# Point mutations in a minibinder against a C-type lectin domain

The target is a C-type lectin domain-containing protein from Euacanthomorphacea.

Target sequence: MLFTILFKCLLSCKINHLHCCVLSGQDKEAINTKRNSCPEFWYSFNGRCYKYIATKMTWADAELYCRSVDSNLVSIHSLEEHNFVNAMIKSYDPTQAFTWIGLSDLHKEGSWMWSDGSKMDFLLWDEGQPDNAGENENCGHTNMYTHYKWNDYVCSLTFSFVCKKHCAC

Starting binder sequence: GITEAQLERILRRFERRYAAAYPRLSRAERRRREAIKQRFIDLYFSLRRNGRLSPAEEEELRELLRQA

Modelled complex:
């Protein structure tokens, strides 16, 4: 159901010039005057644009990639946002492998922050997490096994990831 | 063959042992163990995807366990 709704929304946005999609090159100029569209292959949720990147990268390289496309690793501020991101990941990878999100405490152990600088106002750590096993787990991923929640992990491991923009829409 | 639950237990045991040893490990040994951890994770999701490990993946698992 969620996949069907998301797919139909994205298709409808592309065809009908709705606020959640960026169309082809010619149509991009028309859409820009409305300020409510995401670039092609970015998915809209509550005025923000999201993209799943299947290429496995370290947390730092994933953040640098997202920044190269004017975004950051995804921050998550509600259960609804988590469910949207989770559904988008599942649409590309039905196994829902571990996926980097913008969580890090590299700056100060135990002080988790979003790489985009947004407020830590929502928590979805899996049971017993974060536990900083070995004092070397300073980055966060989602899809922790069967609960699909957050876990702290070694930043040098490579996973797929999700980028999030502050889209003007 | 090996189940997702069995492989998860192997990975978590490896994680606990790595965490306990971490302060005493050289940088090179930390990188080696992180590479092994990455391979265990990749095998876990391959198992979830395919329902079983291939013969090549089973051999890789045995080698990882020898190295771990």
């Amino acid at each position: 159901m969620l996949f069907t709704i998301l797919f139909k929304c994205l298709l409808s946005c592309k065809i009908n010039h709705l606020h959640c999609c960026v169309l082809s090159g010619q149509d991009k100029e028309a859409i820009n005057t409305k300020r409510n569209s995401c670039p092609e292959f970015w998915y809209s949720f509550n005025g923000r644009c999201y993209k799943y990147i299947a290429t496995k990268m370290t947390w730092a390289d994933a953040e640098l990639y997202c920044r190269s496309v004017d975004s950051n690793l995804v921050s998550i501020h509600s259960l609804e946002e988590h469910n949207f991101v989770n559904a988008m990941i599942k649409s590309y990878d039905p196994t829902q492998a571990f996926t980097w999100i913008g969580l890090s405490d590299l700056h100060k152990e135990g002080s988790w922050m979003w790489s985009d600088g947004s407020k830590m106002d929502f928590l979805l750590w899996d049971e017993g997490q974060p536990d900083n096993a070995g004092e070397n787990e300073n980055c966060g991923h989602t899809n922790m096994y069967t609960h699909y929640k957050w876990n702290d992990y070694v930043c040098s491991l490579t996973f797929s990831f999700v980028c999030k923009k502050h889209c003007a829409c | 063959g090996i189940t997702e639950a069995q492989l998860e237990r192997i990975l978590r045991r490896f994680e606990r042992r790595y965490a306990a040893a971490y302060p005493r490990l050289s940088r090179a040994e930390r990188r080696r163990r992180e590479a092994i951890k990455q391979r265990f994770i990749d095998l876990y999701f391959s198992l979830r995807r395919n329902g079983r490990l291939s013969p090549a993946e089973e051999e890789e698992l045995r080698e990882l366990l020898r190295q771990a």

All structures and binding effects described here are predicted by computation, not measured.

1. R12L probably leaves the binder holding the target less tightly, according to the prediction. Binder R12, on helix 1, lies against target Y145, whereas the leucine mutant has no reliably modelled pose. The shorter side chain may fail to reach that ring, though the cause is uncertain. The starting design remains the current lead.

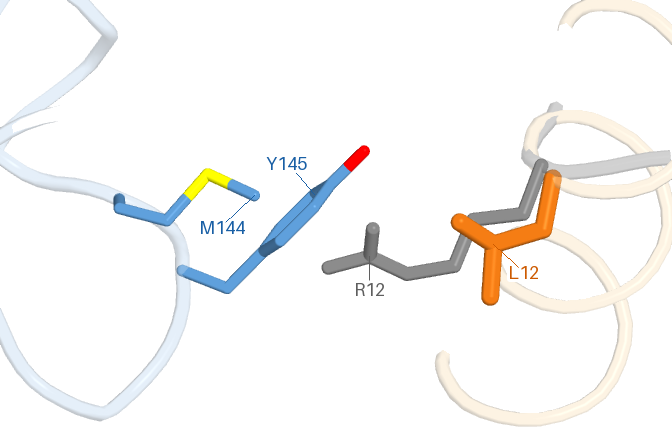
R12L overlaid on the earlier pose near target M144 and Y145, with the old side chain gray, the new one orange and target residues blue. The close-ups each come from a single predicted structure, whose polar contacts are dashed; the text follows the consensus of the predictions, so the two can differ.

2. Predicted affinity following L11I turns out higher. Binder L11 only grazes target Y145 and Y153, and isoleucine grazes Y145 alone, while binder I41 loses its contact with target F159. These changes do not explain the gain. The mutant becomes the current lead.

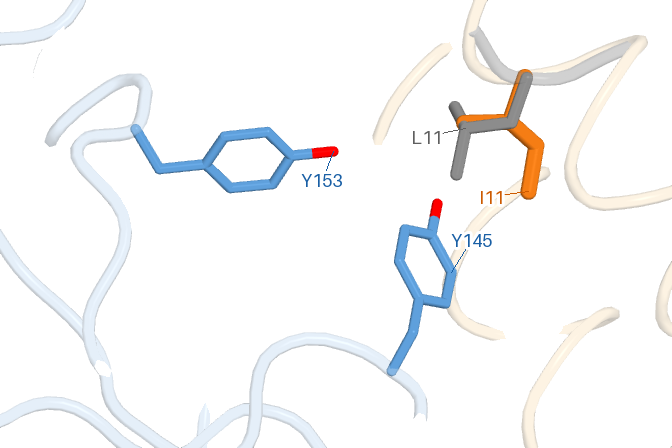
L11I with target Y145 and Y153.

3. The E15I mutant's modelled engagement with the target likely fades sharply. Binder E15 rests against target Y153 and forms a hydrogen bond with it. Isoleucine has no side-chain oxygen to accept that bond, which may be why the mutant cannot be placed with confidence. E15 stays.

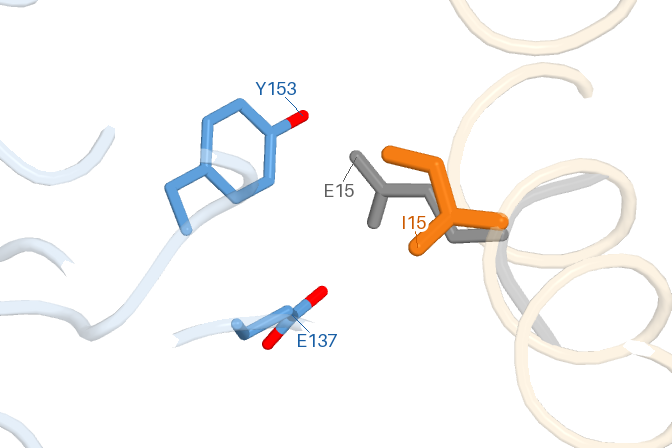
E15I overlaid on the earlier pose, with target E137 and Y153.

4. Q38N is predicted to make a much weaker binder. On helix 2, binder Q38 lies against target L157 and T158 and hydrogen-bonds to both the backbone and side chain of T158. The mutant has no dependable pose. Asparagine keeps the amide but is one methylene shorter, suggesting that reach matters, and Q38 is retained.

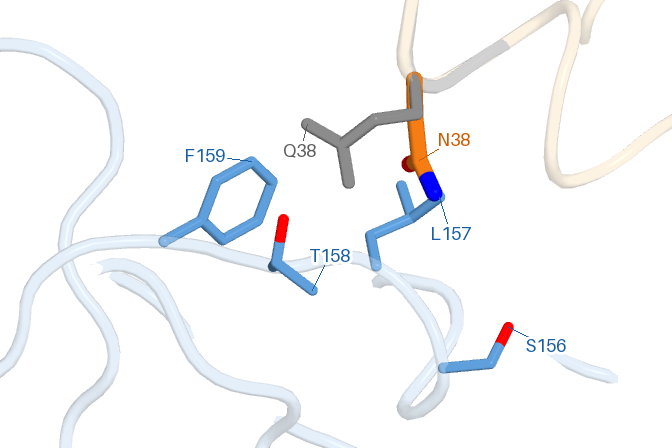
Q38N overlaid on the earlier pose, with target S156, L157, T158 and F159.

5. For D42V, the predicted outcome is a large loss of affinity. Binder D42 forms a salt bridge with target K56, and with valine the binder's position becomes uncertain. A nonpolar side chain presumably leaves the lysine without its charge partner. D42 is kept.

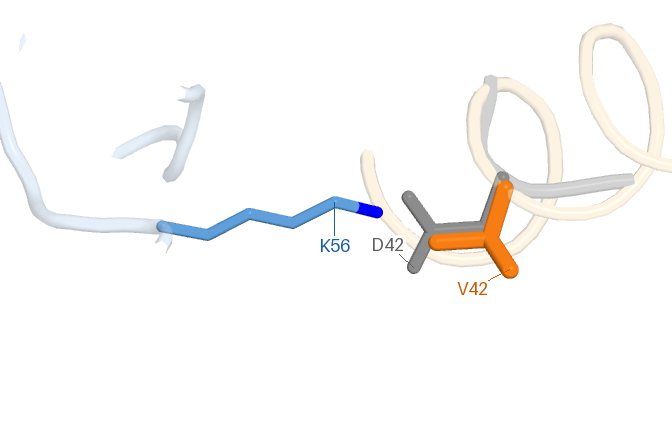
D42V overlaid on the earlier pose, with target K56.

6. In mutant Q38T, computed target binding is greatly diminished. No trustworthy arrangement replaces the glutamine's contacts with target L157 and T158. Threonine can form hydrogen bonds but, like asparagine, is probably too short to make these ones. The current lead is unchanged.

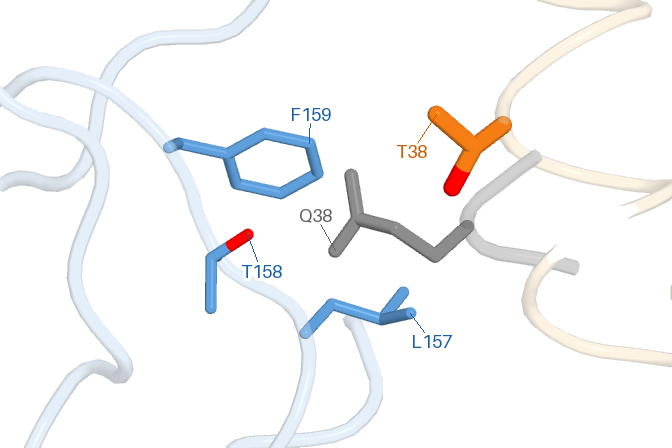
Q38T with target L157, T158 and F159.

7. F45N is expected to leave the binder holding the target far less tightly. Binder F45, on helix 2, sits against target loop residues A97 and F98, and the mutant finds no convincing pose. A small polar amide is probably poor cover for this nonpolar patch, so phenylalanine stays.

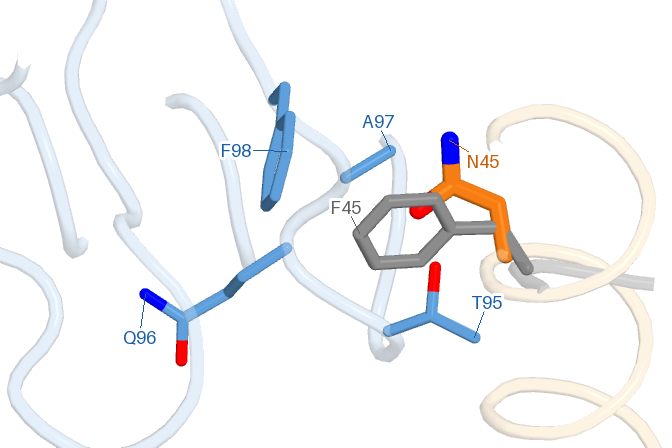
F45N with target T95, Q96, A97 and F98.

8. Computed affinity following E8L turns out much lower. Binder E8, one helical turn from R12, also leans on target Y145. Leucine could in principle pack against a tyrosine, yet the modelled complex is unreliable, which suggests that nonpolar surface alone is insufficient here. The mutation is dropped.

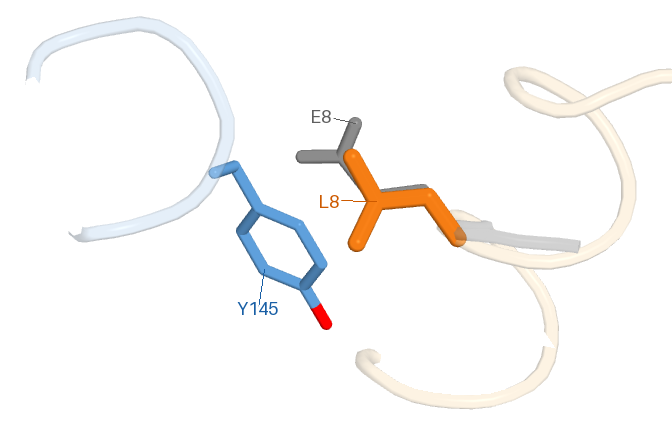
E8L overlaid on the earlier pose, with target Y145.

9. The I41F mutant's predicted engagement with the target likely falls steeply. In the current lead, binder I41 nestles against target F98 and Y153, but with phenylalanine no clear binding mode emerges. The space beside these aromatic residues may be too tight for another rigid ring. I41 is retained.

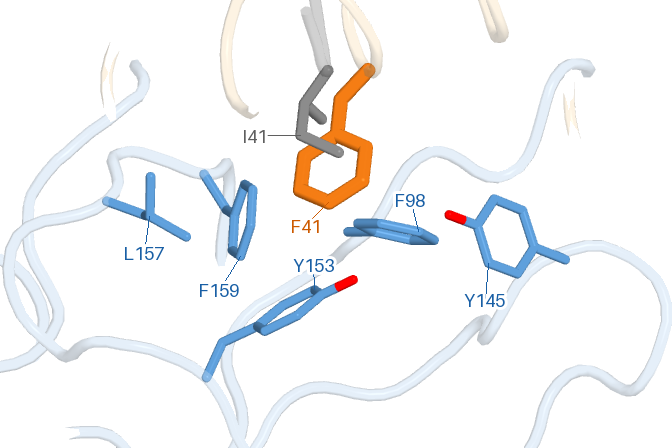
I41F with target F98, Y145, Y153, L157 and F159.

10. E8T yields a much weaker binder in the prediction. The glutamate's contact with target Y145 again gives way to an uncertain pose. Since neither leucine nor the small, polar threonine substitutes, the position may depend on glutamate's length, its charge or both. E8 stays.

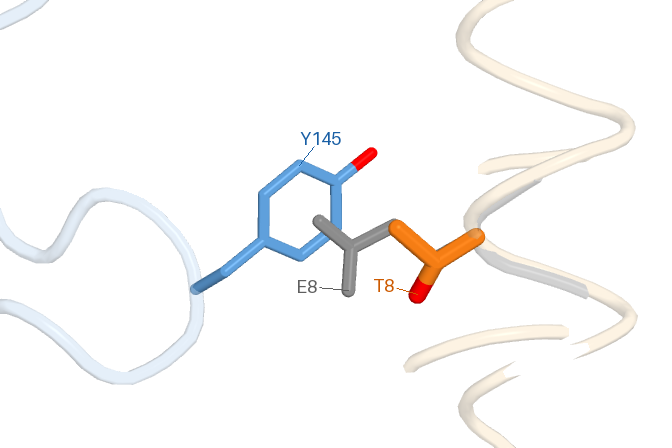
E8T overlaid on the earlier pose, with target Y145.

11. For R16K, the predicted outcome is a gain of affinity. Neither arginine nor lysine at this helix 1 position makes lasting contact with the target, and both are positively charged, so the contacts offer no explanation. The current lead now carries L11I/R16K.

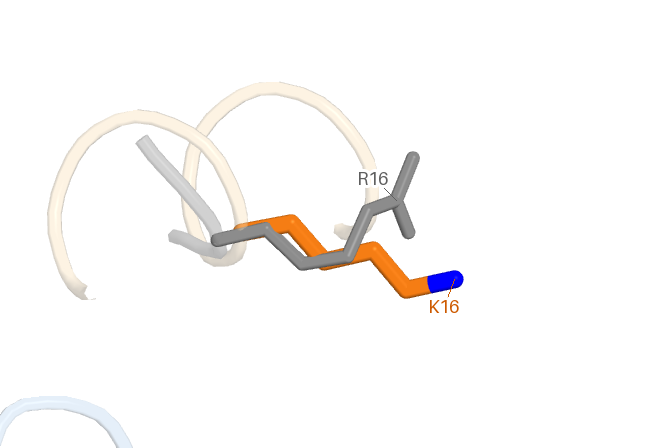
R16K, with no target residue near enough to be drawn.

12. In mutant F45E, modelled target binding is severely diminished. The ring that covers target A97 and F98 is gone, and the binder has no well-defined placement. Burying a carboxylate against nonpolar residues is probably costly, in keeping with the result for asparagine. F45 is kept.

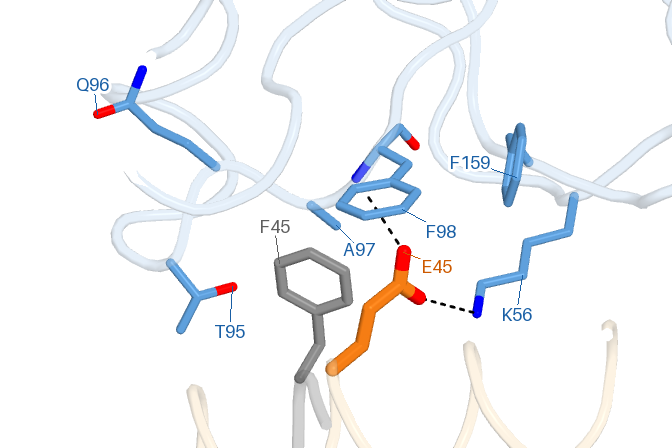
F45E with target K56, T95, Q96, A97, F98 and F159.

13. K37L probably leaves the binder gripping the target more tightly, as modelled. Binder K37, on helix 2, forms a salt bridge with target E137 and lies against Y153 and L157; leucine keeps only the L157 contact. Relative to the current lead, however, binder Q38 regains its packing against target L157, and binder I41 regains target F159. Binder Y22 also shifts from target G134 to E135. A compact nonpolar residue may seat the helix well enough to outweigh the lost salt bridge. The current lead becomes L11I/R16K/K37L.

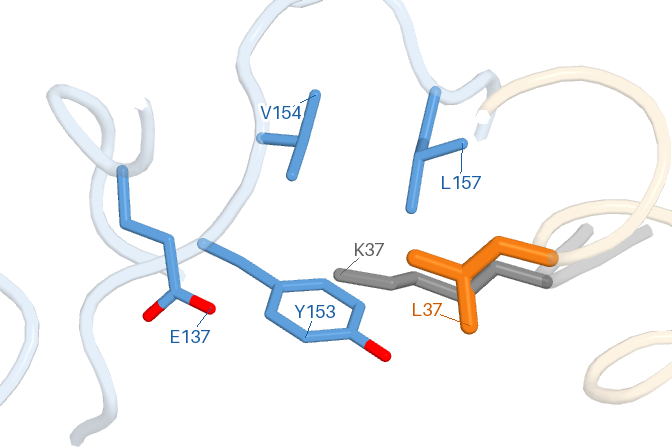
K37L with target E137, Y153, V154 and L157.

14. Predicted affinity following Y44F turns out essentially unchanged. Both rings at binder position 44 rest on target Y145, so the hydroxyl that distinguishes them appears to contribute little. The mutation is not carried forward.

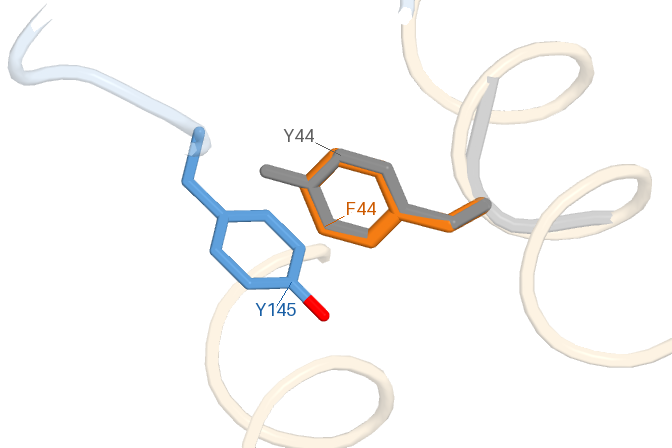
Y44F with target Y145.

15. The R49E mutant's computed engagement with the target likely remains steady. Binder R49 touches target T95, and glutamate does the same despite its opposite charge. The contact seems to rely on simple packing more than on electrostatics. The current lead keeps R49.

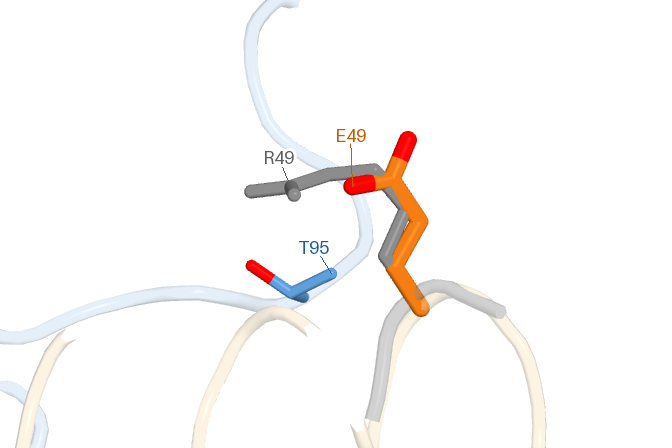
R49E with target T95.

16. E58R is predicted to give about as good a binder. The position lies on helix 3, where neither side chain consistently meets the target, which plausibly explains why a charge reversal is tolerated. E58 stays.

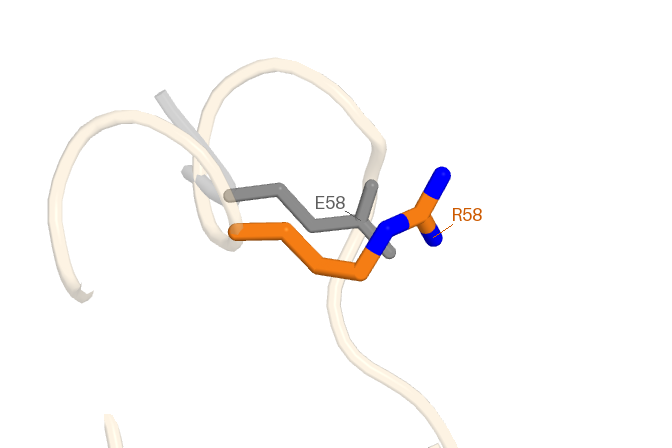
E58R, with no target residue near enough to be drawn.

17. For F45Y, the predicted outcome is little or no change in affinity. Tyrosine preserves the packing against target A97 and F98, reaches T95, and hydrogen-bonds to the backbone of Y145. Binder I11 also settles against target Y145. The added contacts bring no clear benefit, perhaps because the hydroxyl must give up water to make its bond. F45 is retained.

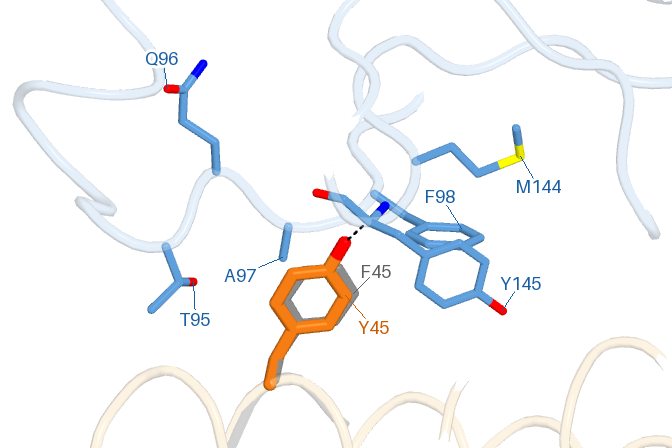
F45Y with target T95, Q96, A97, F98, M144 and Y145.

18. In mutant F45H, predicted target binding is diminished. Histidine still contacts target A97 and F98 and adds a hydrogen bond to the F98 backbone, while binder E15 comes close to the like-charged target E137. Its smaller, more polar ring probably covers the patch less well than phenylalanine or tyrosine, though better than asparagine or glutamate. The mutation is dropped.

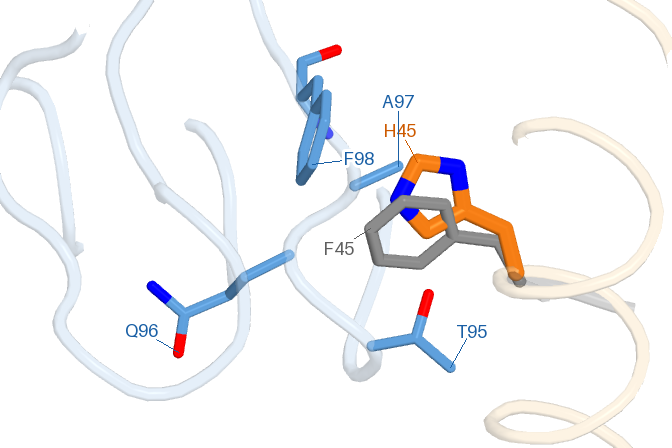
F45H with target T95, Q96, A97 and F98.

19. R12W is expected to leave the binder holding the target about as tightly. Tryptophan gives up the arginine's packing against target Y145 and finds no stable partner. Elsewhere, binder K16 gains a salt bridge with target D131, and binder E15 approaches the negative charge of target E137. These changes may offset one another. The Y145 contact thus seems dispensable at position 12, and its loss alone does not explain R12L. The current lead is unchanged.

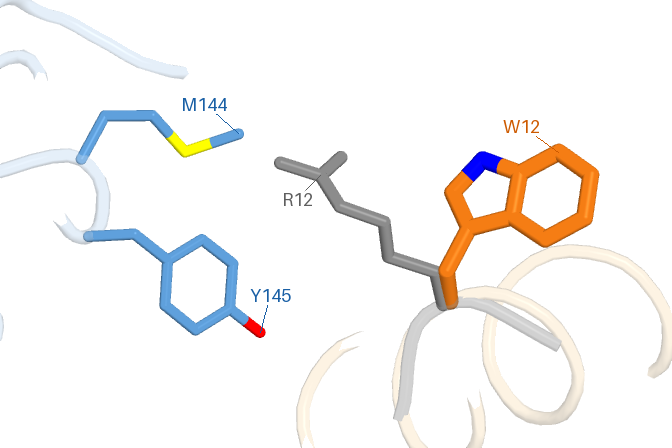
R12W with target M144 and Y145.

The best design overall is L11I/R16K/K37L. It has a confidently modelled interface and is predicted to bind far better than the starting design.

Final binder sequence: GITEAQLERIIRRFEKRYAAAYPRLSRAERRRREAILQRFIDLYFSLRRNGRLSPAEEEELRELLRQA

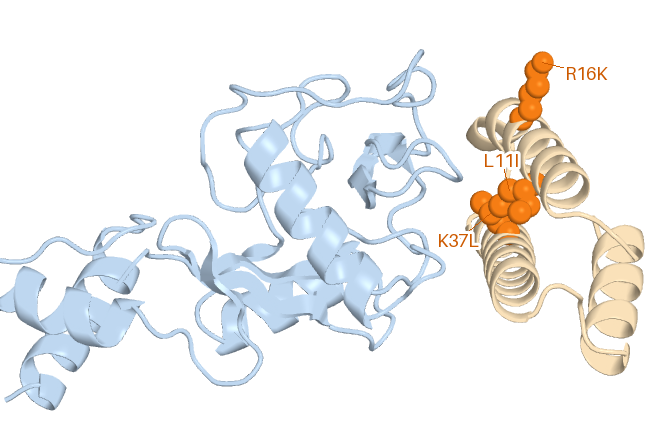
The whole final complex, with the target pale blue, the binder pale orange and the side chains that differ from the start as orange spheres.

Against this target, the predictions favor a binder whose helix 2 presents nonpolar side chains of the right size. Binder position 37 does better with leucine against target L157 than with a salt-bridging lysine. Position 41 suits isoleucine, which meets target F98, Y153 and F159. Position 45 calls for phenylalanine or tyrosine over target A97 and F98, and either ring serves at position 44 against target Y145.

Around this core, the predictions favor polar residues with the proper reach and charge: binder Q38 for hydrogen bonds to target T158, binder D42 for the salt bridge to target K56, and, on helix 1, binder E15 and E8 against target Y153 and Y145 respectively. They also prefer isoleucine at binder position 11 and lysine at 16, for reasons the contacts do not reveal, and they tolerate charge reversal at 49 and 58.

The changes to avoid, as predicted, are shortening Q38, enlarging I41 to phenylalanine, placing a smaller polar or charged residue at 45, putting leucine at 12, and exchanging the acidic E8, E15 or D42 for uncharged, branched side chains.